# Fitting a minibinder to a nucleoside-triphosphatase

How can a small protein grip a surface where oily side chains lie among flexible, positively charged arginines? That is the problem posed by this patch of loops and helices on a nucleoside-triphosphatase from Nonomuraea.

Target: MLTAPPRTGKTTVVRRLAELLRAADVPVRGFLSDEVREHGRRAGFTVEEFGGRKAVMAHVSWVTGPRIGRYGVNVPAFERVALPAIDRALTTKGAVALIDEIGPMELLSPAFLPRCLTLFEAGVPVVATIHQRSHPAVRSRIEAELITVTPRNRDDLPETLRRLLTA

Starting 64-residue binder: MLYNLYSDEEGYTAWAEPLPNKRVRLYFIHYDPDGLNILSDSSRVVSQEDAEKVAKALQEIQNQ

Structure prediction before any mutation:
Amino acid sequence: MLTAPPRTGKTTVVRRLAELLRAADVPVRGFLSDEVREHGRRAGFTVEEFGGRKAVMAHVSWVTGPRIGRYGVNVPAFERVALPAIDRALTTKGAVALIDEIGPMELLSPAFLPRCLTLFEAGVPVVATIHQRSHPAVRSRIEAELITVTPRNRDDLPETLRRLLTA
Amino acid sequence: MLYNLYSDEEGYTAWAEPLPNKRVRLYFIHYDPDGLNILSDSSRVVSQEDAEKVAKALQEIQNQ
Repeated sequence: MLTAPPRTGKTTVVRRLAELLRAADVPVRGFLSDEVREHGRRAGFTVEEFGGRKAVMAHVSWVTGPRIGRYGVNVPAFERVALPAIDRALTTKGAVALIDEIGPMELLSPAFLPRCLTLFEAGVPVVATIHQRSHPAVRSRIEAELITVTPRNRDDLPETLRRLLTA
Repeated sequence: MLYNLYSDEEGYTAWAEPLPNKRVRLYFIHYDPDGLNILSDSSRVVSQEDAEKVAKALQEIQNQ
């Protein structure tokens, strides 16, 4: 699993890794999160399956329903993108799964952590991102090596990970 | 399965995780409401019986 302090570039590492894997003709499955910015400020988040569906999963304007901190979360929209993406990683021969992110908003889906556990246990090569301080259940339940992303290793990590995932 | 029990705009959350032998782990986690990093967290394993007592009490309150 990849972790970093806020704004260190975990998602950038995952995007670059996906590019390297695709250039090597390795099937890439899973999903990415990205910020929604409005007027120069973070207003929410998207979830996008590699080569597939994209949705806004969280927004500050959603004042009713499930939430984490400032952000209302559309859990069904997240699930419609993320859960099939994990299932396709499980069923695509030779796939590498990239999961950005296993965080508190994603964990509002009760099905998400079990589906991630299934993915890690199936022997599919997986890179997932987590906050540096993440929900304790994630680290206690997912058996995986933890790598901290730093400014010093950020630029080299994508190639290092590509080699490890395809060895 | 991990269940969110509570979450507010200030980033206070509570979660329940089933464990073997009918136990439950309760988590109390305070997230930074904007950056979503954990500011503090704690947990405690409770028996299913104690968790059921809380659920029963809340249900009775709702029915009053």

All structures and binding effects here are computed, and only experiments could confirm them. Each mutant is made from the running best and compared with it, and its substitutions carry forward only if it takes that place.

## The opening loop and the sheet

Binder loop residue L2 touches target L107, L113, H135 and A137, while E17 in strand 2 forms a salt bridge with target R141. What do L2Q and E17K do?

Result: The predicted effect is strongly negative. Q2 keeps L113 and hydrogen-bonds to the L107 backbone, while K17 sits near R141. Lost hydrophobic contact and charge repulsion may both contribute.

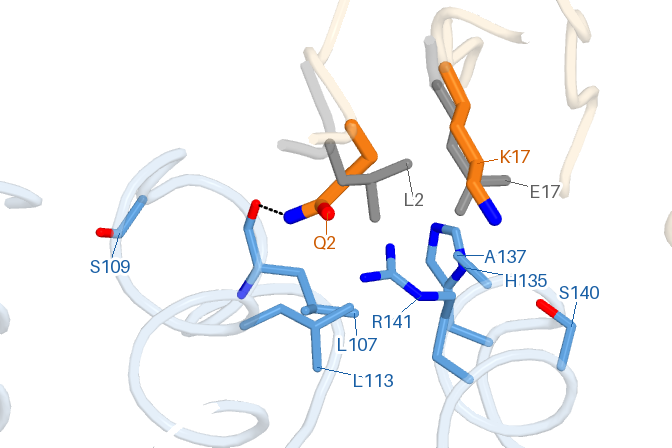
L2Q and E17K near target L107, L113 and R141, with old side chains gray, new ones orange and target residues blue. Here and below, any dashes link polar atoms that lie close in one sampled model; some don't hold up in repeat predictions, and the text doesn't count them.

In the binder's sheet, D8 grazes target R67 and G69, G11 grazes G69, and Y27 rests against target H135, P136 and A137. How do D8N, G11N and Y27F fare?

Result: They have a large negative predicted effect. F27 keeps the same partners and N11 meets G69, but nearby binder loops lose contacts, which may explain the cost.

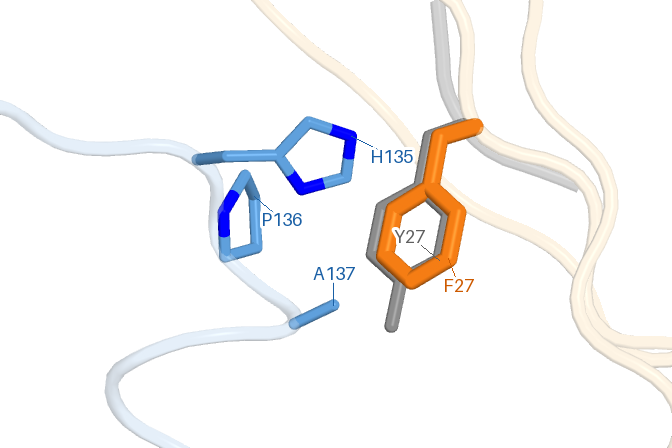
Y27F beside target H135, P136 and A137.

Binder E17 pairs with target R141, and loop residue I38 touches target R133 and S134. What follows from E17T with I38D?

Result: The predicted effect is negative. T17 hydrogen-bonds to R141 and D38 forms a salt bridge with R133, apparently too little to replace the original contacts.

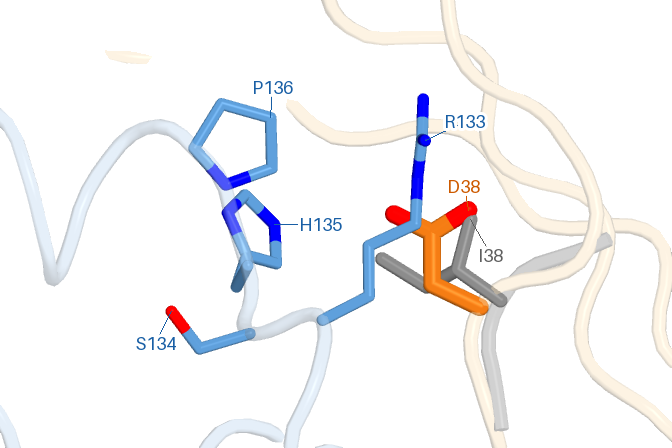
I38D beside target R133 and S134.

## The loops and the fourth strand

In the binder's loops, E9 lies against target R67, and G35 skims target R42 and H131. What happens with E9R and G35I?

Result: The predicted effect is positive, and this mutant becomes the running best. R9 still touches R67 despite their like charges, and I35 only brushes target P6, R42 and H131. These contacts do not explain the gain.

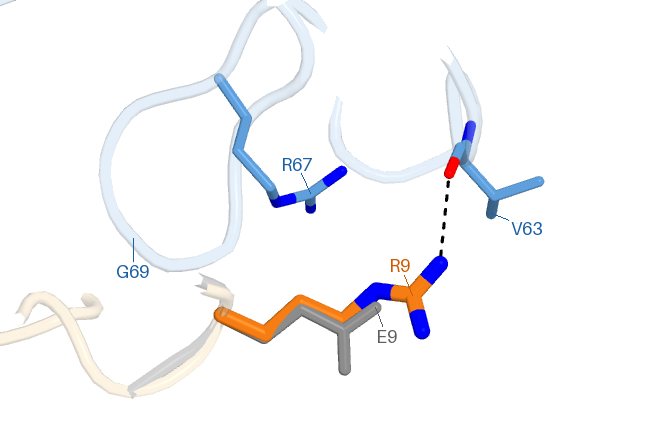
E9R near target V63, R67 and G69.

Binder D41 in strand 4 forms a salt bridge with target R133, while loop residue N21 and helix residue D50 make no lasting target contact. What about N21R, D41E and D50A?

Result: A positive predicted effect carries all three into the running best. E41 pairs with target R139 as well as R133. Glutamate's extra reach is a plausible cause, though D41E is never tested alone.

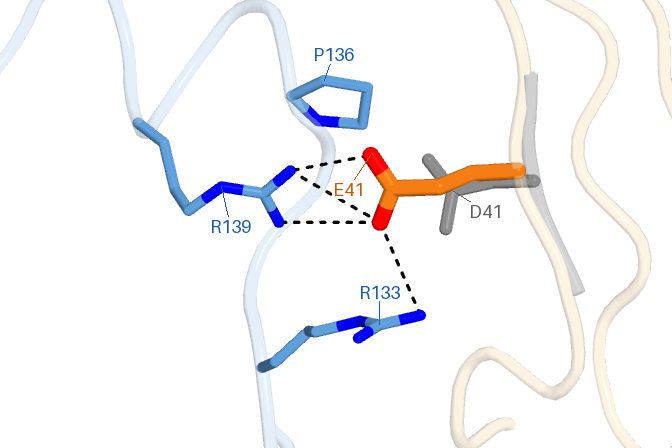
D41E near target R133, P136 and R139.

## The sheet face and its rim

Binder N4 in strand 1 touches target L108, R9 touches target R67, and Y27 covers target H135, P136 and A137. What do N4K, R9P and Y27M bring?

Result: The predicted effect is strongly negative. K4 and P9 keep their partners, but M27 loses A137. Removing the ring or stiffening the loop with proline could be responsible.

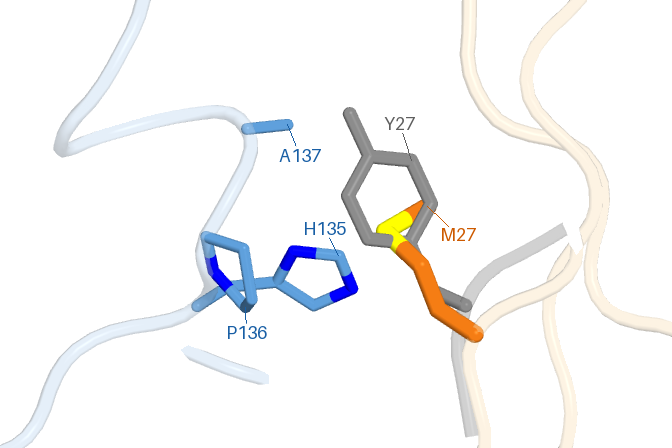
Y27M beside target H135, P136 and A137.

Binder W15 in strand 2 spans target I68, L107, L108 and H135, and N4 also meets L108. How do N4F and W15Q fare?

Result: Their predicted effect is sharply negative. The binder can no longer be placed reliably, so its new contacts are unknown. Losing tryptophan's broad hydrophobic face is a reasonable suspect.

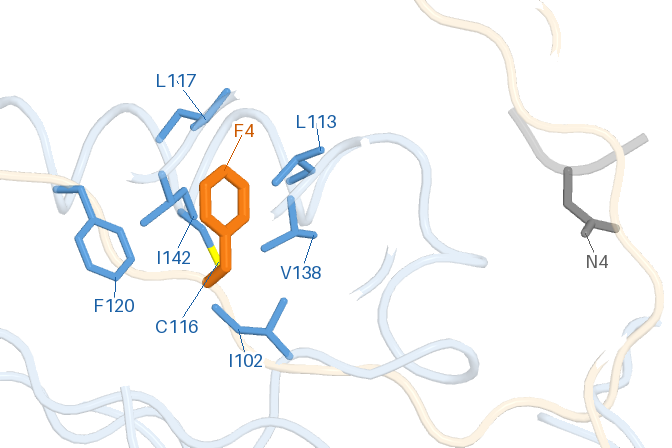
N4F laid onto the earlier design's pose, with target I102, L113 and V138.

Binder L2 now touches target H135 and A137, Y31 in strand 3 rests on target P104, and loop residue N37 grazes target H131. What comes of L2H, Y31R and N37F?

Result: A large negative effect is predicted. No trustworthy binding arrangement emerges, leaving the cause unresolved.

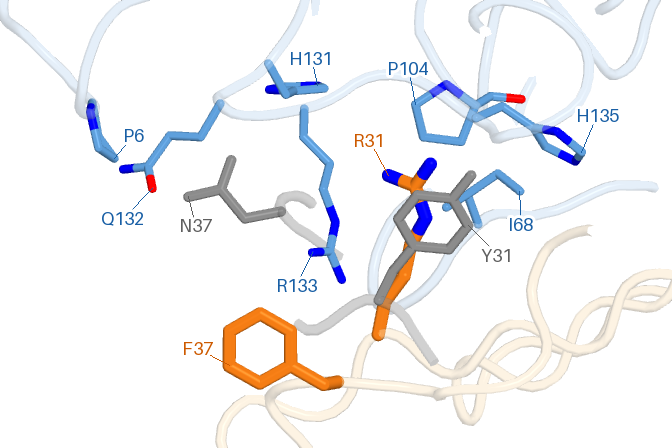
N37F and Y31R laid onto the earlier design's pose, near target P104, H131 and R133.

With binder L2 against target H135 and A137, and E17 paired with target R141, what do L2F and E17Q change?

Result: The predicted effect is strongly negative. F2 keeps leucine's partners, but Q17 only skims A137 and R141. Glutamine is about the size of glutamate, which suggests the charge matters, although F2 may share the blame.

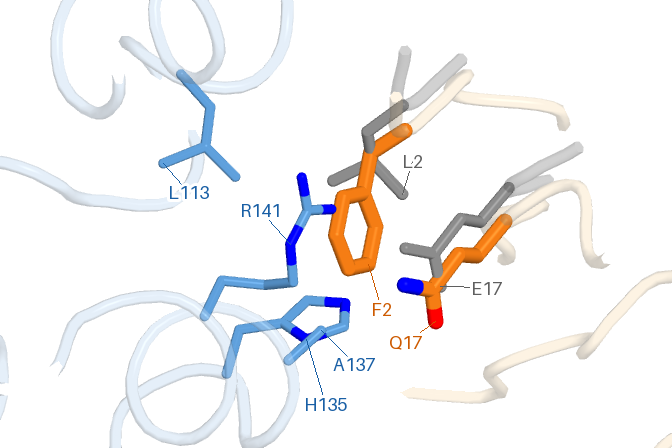
L2F and E17Q near target H135, A137 and R141.

Binder E17 pairs with target R141, and E41 with target R133 and R139. What happens with E17A and E41M?

Result: Here the predicted effect is negative. A17 hardly reaches R141, and M41 settles against target P136. That nonpolar contact probably cannot repay the lost salt bridges.

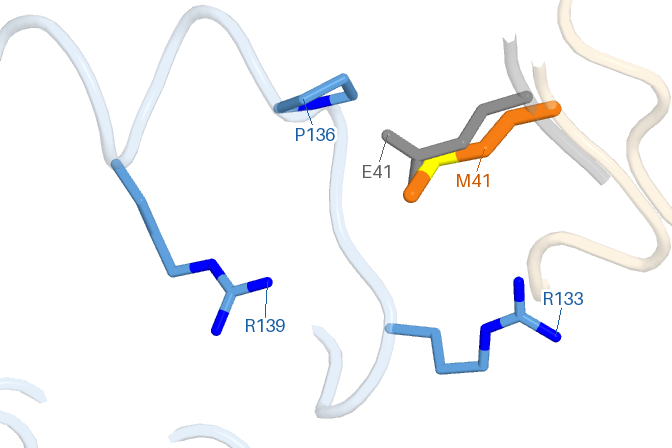
E41M near target R133, P136 and R139.

Take binder L2, on target H135 and A137, and E17, on target R141, again. How do L2W and E17V compare?

Result: The predicted effect is large and negative. W2 touches target L107 and H135, while V17 merely brushes A137. The missing salt bridge may matter, as may binder M1 and Y3 leaving target P110.

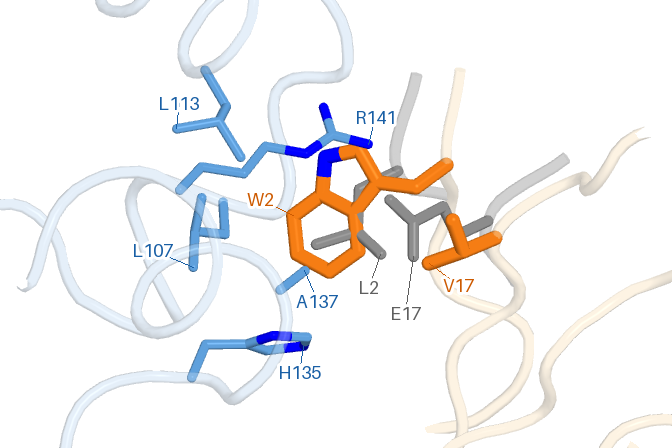
L2W and E17V near target L107, H135, A137 and R141.

## The loop after strand 3 and its surroundings

Binder loop residue L36 nestles among target I68, Y71, M105 and H131. In the sheet, N4 touches target L108, and I29 touches target H135 and P136. What do N4S, I29V and L36N do?

Result: Together they have a strongly negative predicted effect. V29 keeps its partners, S4 scarcely reaches L108, and N36 turns to target P6 and hydrogen-bonds to target R42. A polar amide probably suits leucine's largely hydrophobic niche poorly.

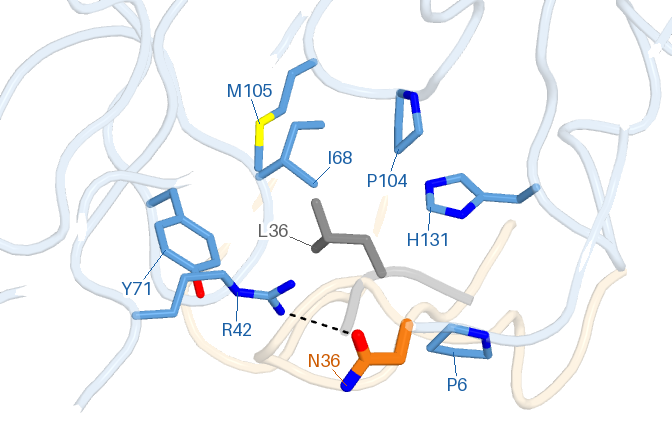
L36N with target P6, R42, I68, Y71 and M105.

Binder Y12 in strand 2 has no stable target partner, N37 grazes target H131, and I38 touches target R133. What about Y12R, N37H and I38E?

Result: The predicted effect is markedly negative. R12 and H37 make little contact, and E38 touches R133 while binder E41 loses its salt bridge there. The neighbouring acids may interfere with each other.

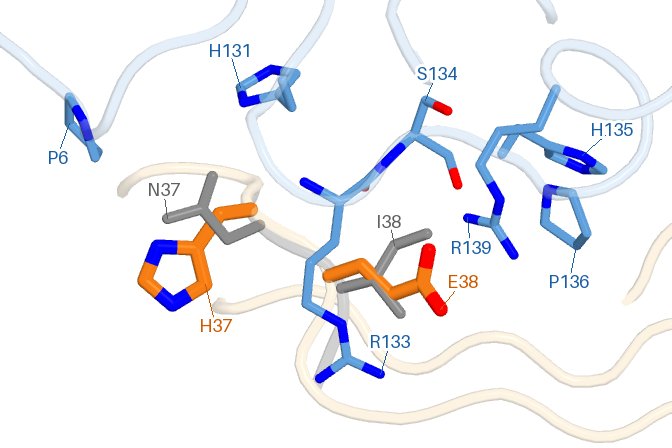
I38E and N37H near target P6, H131 and R133.

Binder loop residue D34 forms a salt bridge with target R70 and hydrogen bonds with target Y71. Binder L2 touches target H135 and A137, and N4 touches target L108. What follows from L2F, N4R and D34E?

Result: A strongly negative effect is predicted. F2 and R4 keep those partners, but E34 loses the salt bridge and the side-chain hydrogen bond. The longer acid may fit poorly, though its share is uncertain.

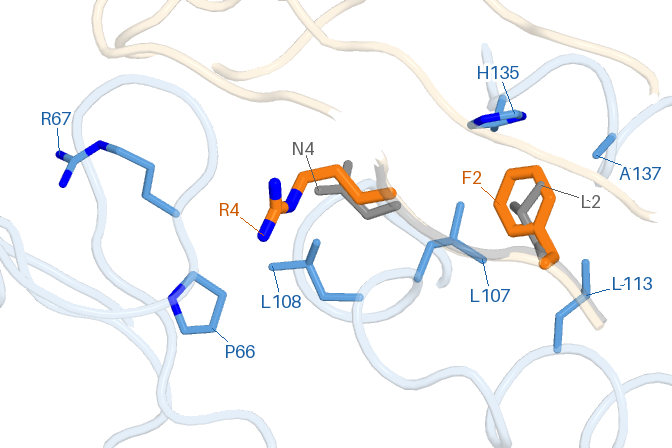
L2F and N4R near target L108, H135 and A137.

Binder S7 in strand 1 hydrogen-bonds to the backbone of target R67. Loop residue P33 touches target G69 and bonds backbone to backbone with target R70, and N37 skims target H131. How do S7L, P33A and N37F fare?

Result: The predicted effect is strongly negative, and the binder's placement becomes uncertain. Losing serine's hydroxyl or proline's rigidity might contribute, as might phenylalanine's bulk.

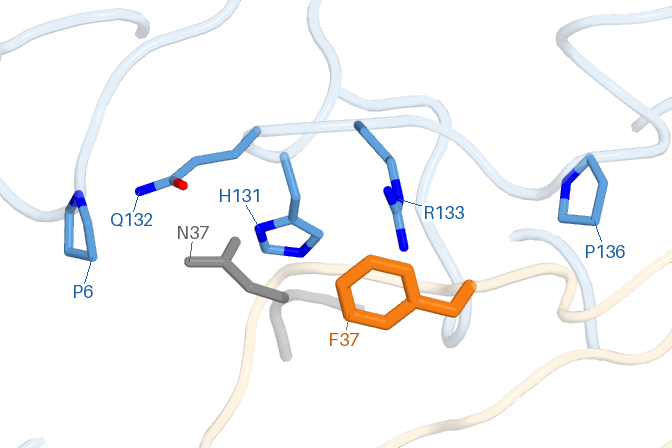
N37F laid onto the earlier design's pose, near target P6, H131 and R133.

Binder P33 meets target G69 and R70, while L36 contacts target I68, Y71, M105 and H131. What do P33S and L36S produce?

Result: They produce a large negative predicted effect. S33 only brushes R70 and Y71, and S36 touches target P6 instead of leucine's partners. Small polar residues probably leave this loop poorly anchored.

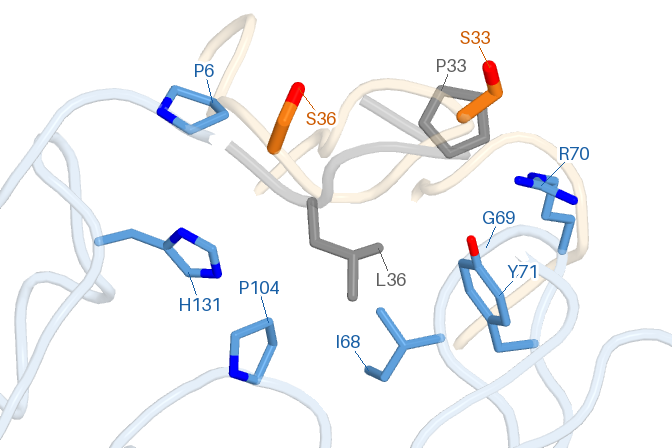
L36S and P33S near target P6, I68, R70 and Y71.

Binder R9 touches target R67, Y31 touches target P104, and L36 fills the niche around target M105. What happens with R9E, Y31E and L36F?

Result: The predicted effect is heavily negative, with no dependable model of the complex. Phenylalanine may crowd the niche, or glutamate may be a poor partner for P104.

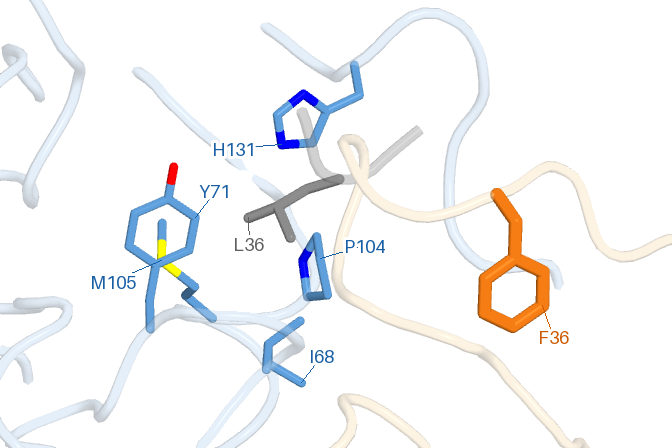
L36F laid onto the earlier design's pose, among target I68, Y71, M105 and H131.

Binder N4 lies against target L108, and L36 against target I68, Y71, M105 and H131. What do N4P and L36D do?

Result: The predicted effect is strongly negative. P4 keeps L108, while D36 pairs with target K10 and hydrogen-bonds to H131 but approaches target E101. Repulsion, lost hydrophobic contact and a proline in a strand may outweigh the new bonds.

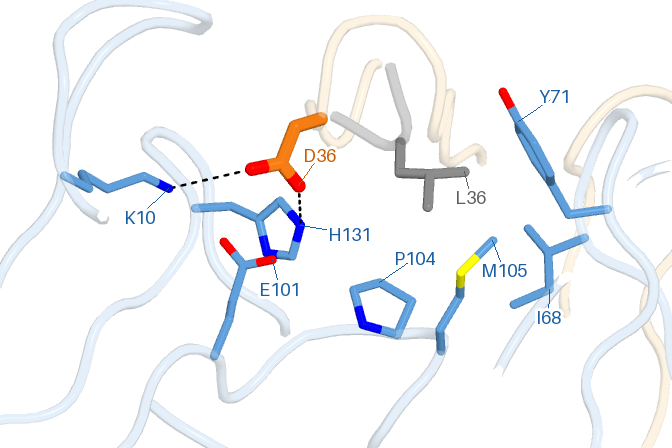
L36D with target K10, E101, M105 and H131.

## The whole interface

The overall best design carries E9R, N21R, G35I, D41E and D50A, whose combined predicted effect relative to the start is strongly positive.

Its sequence: MLYNLYSDREGYTAWAEPLPRKRVRLYFIHYDPDILNILSESSRVVSQEAAEKVAKALQEIQNQ

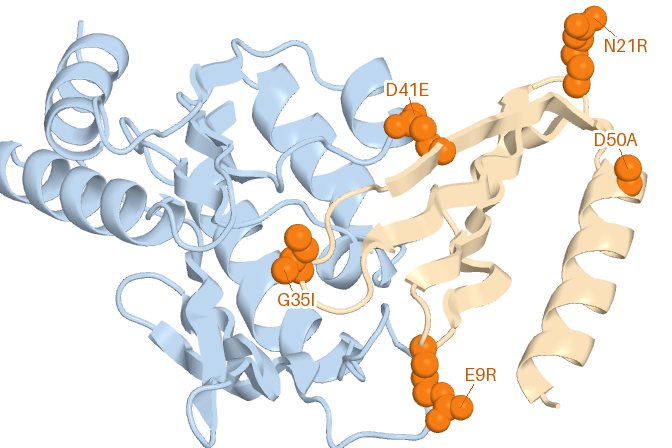
The whole complex, with the target pale blue, the binder pale orange and side chains that differ from the start as orange spheres.

Because substitutions always come in groups, lessons about single positions are inferences. The predictions favor a hydrophobic centre: binder L36 among target I68, Y71, M105 and H131, W15 across target L107 and L108, and Y31 on target P104. Binder L2, Y27 and I29 cover the target loop from H135 to A137.

Around that centre, they favor acids of suitable length facing arginines: binder E17 for target R141, the shorter D34 for target R70, and the longer E41 for target R133 and R139. Binder S7 and P33 add hydrogen bonds to the target backbone.

They disfavor mutants that remove the acid at binder position 17, put polar or aromatic side chains at 2 or 36, or replace the rings at 15 and 31 with polar groups. Nor does every nearby arginine call for another acid, since both mutants with one at binder position 38 are predicted to lose ground.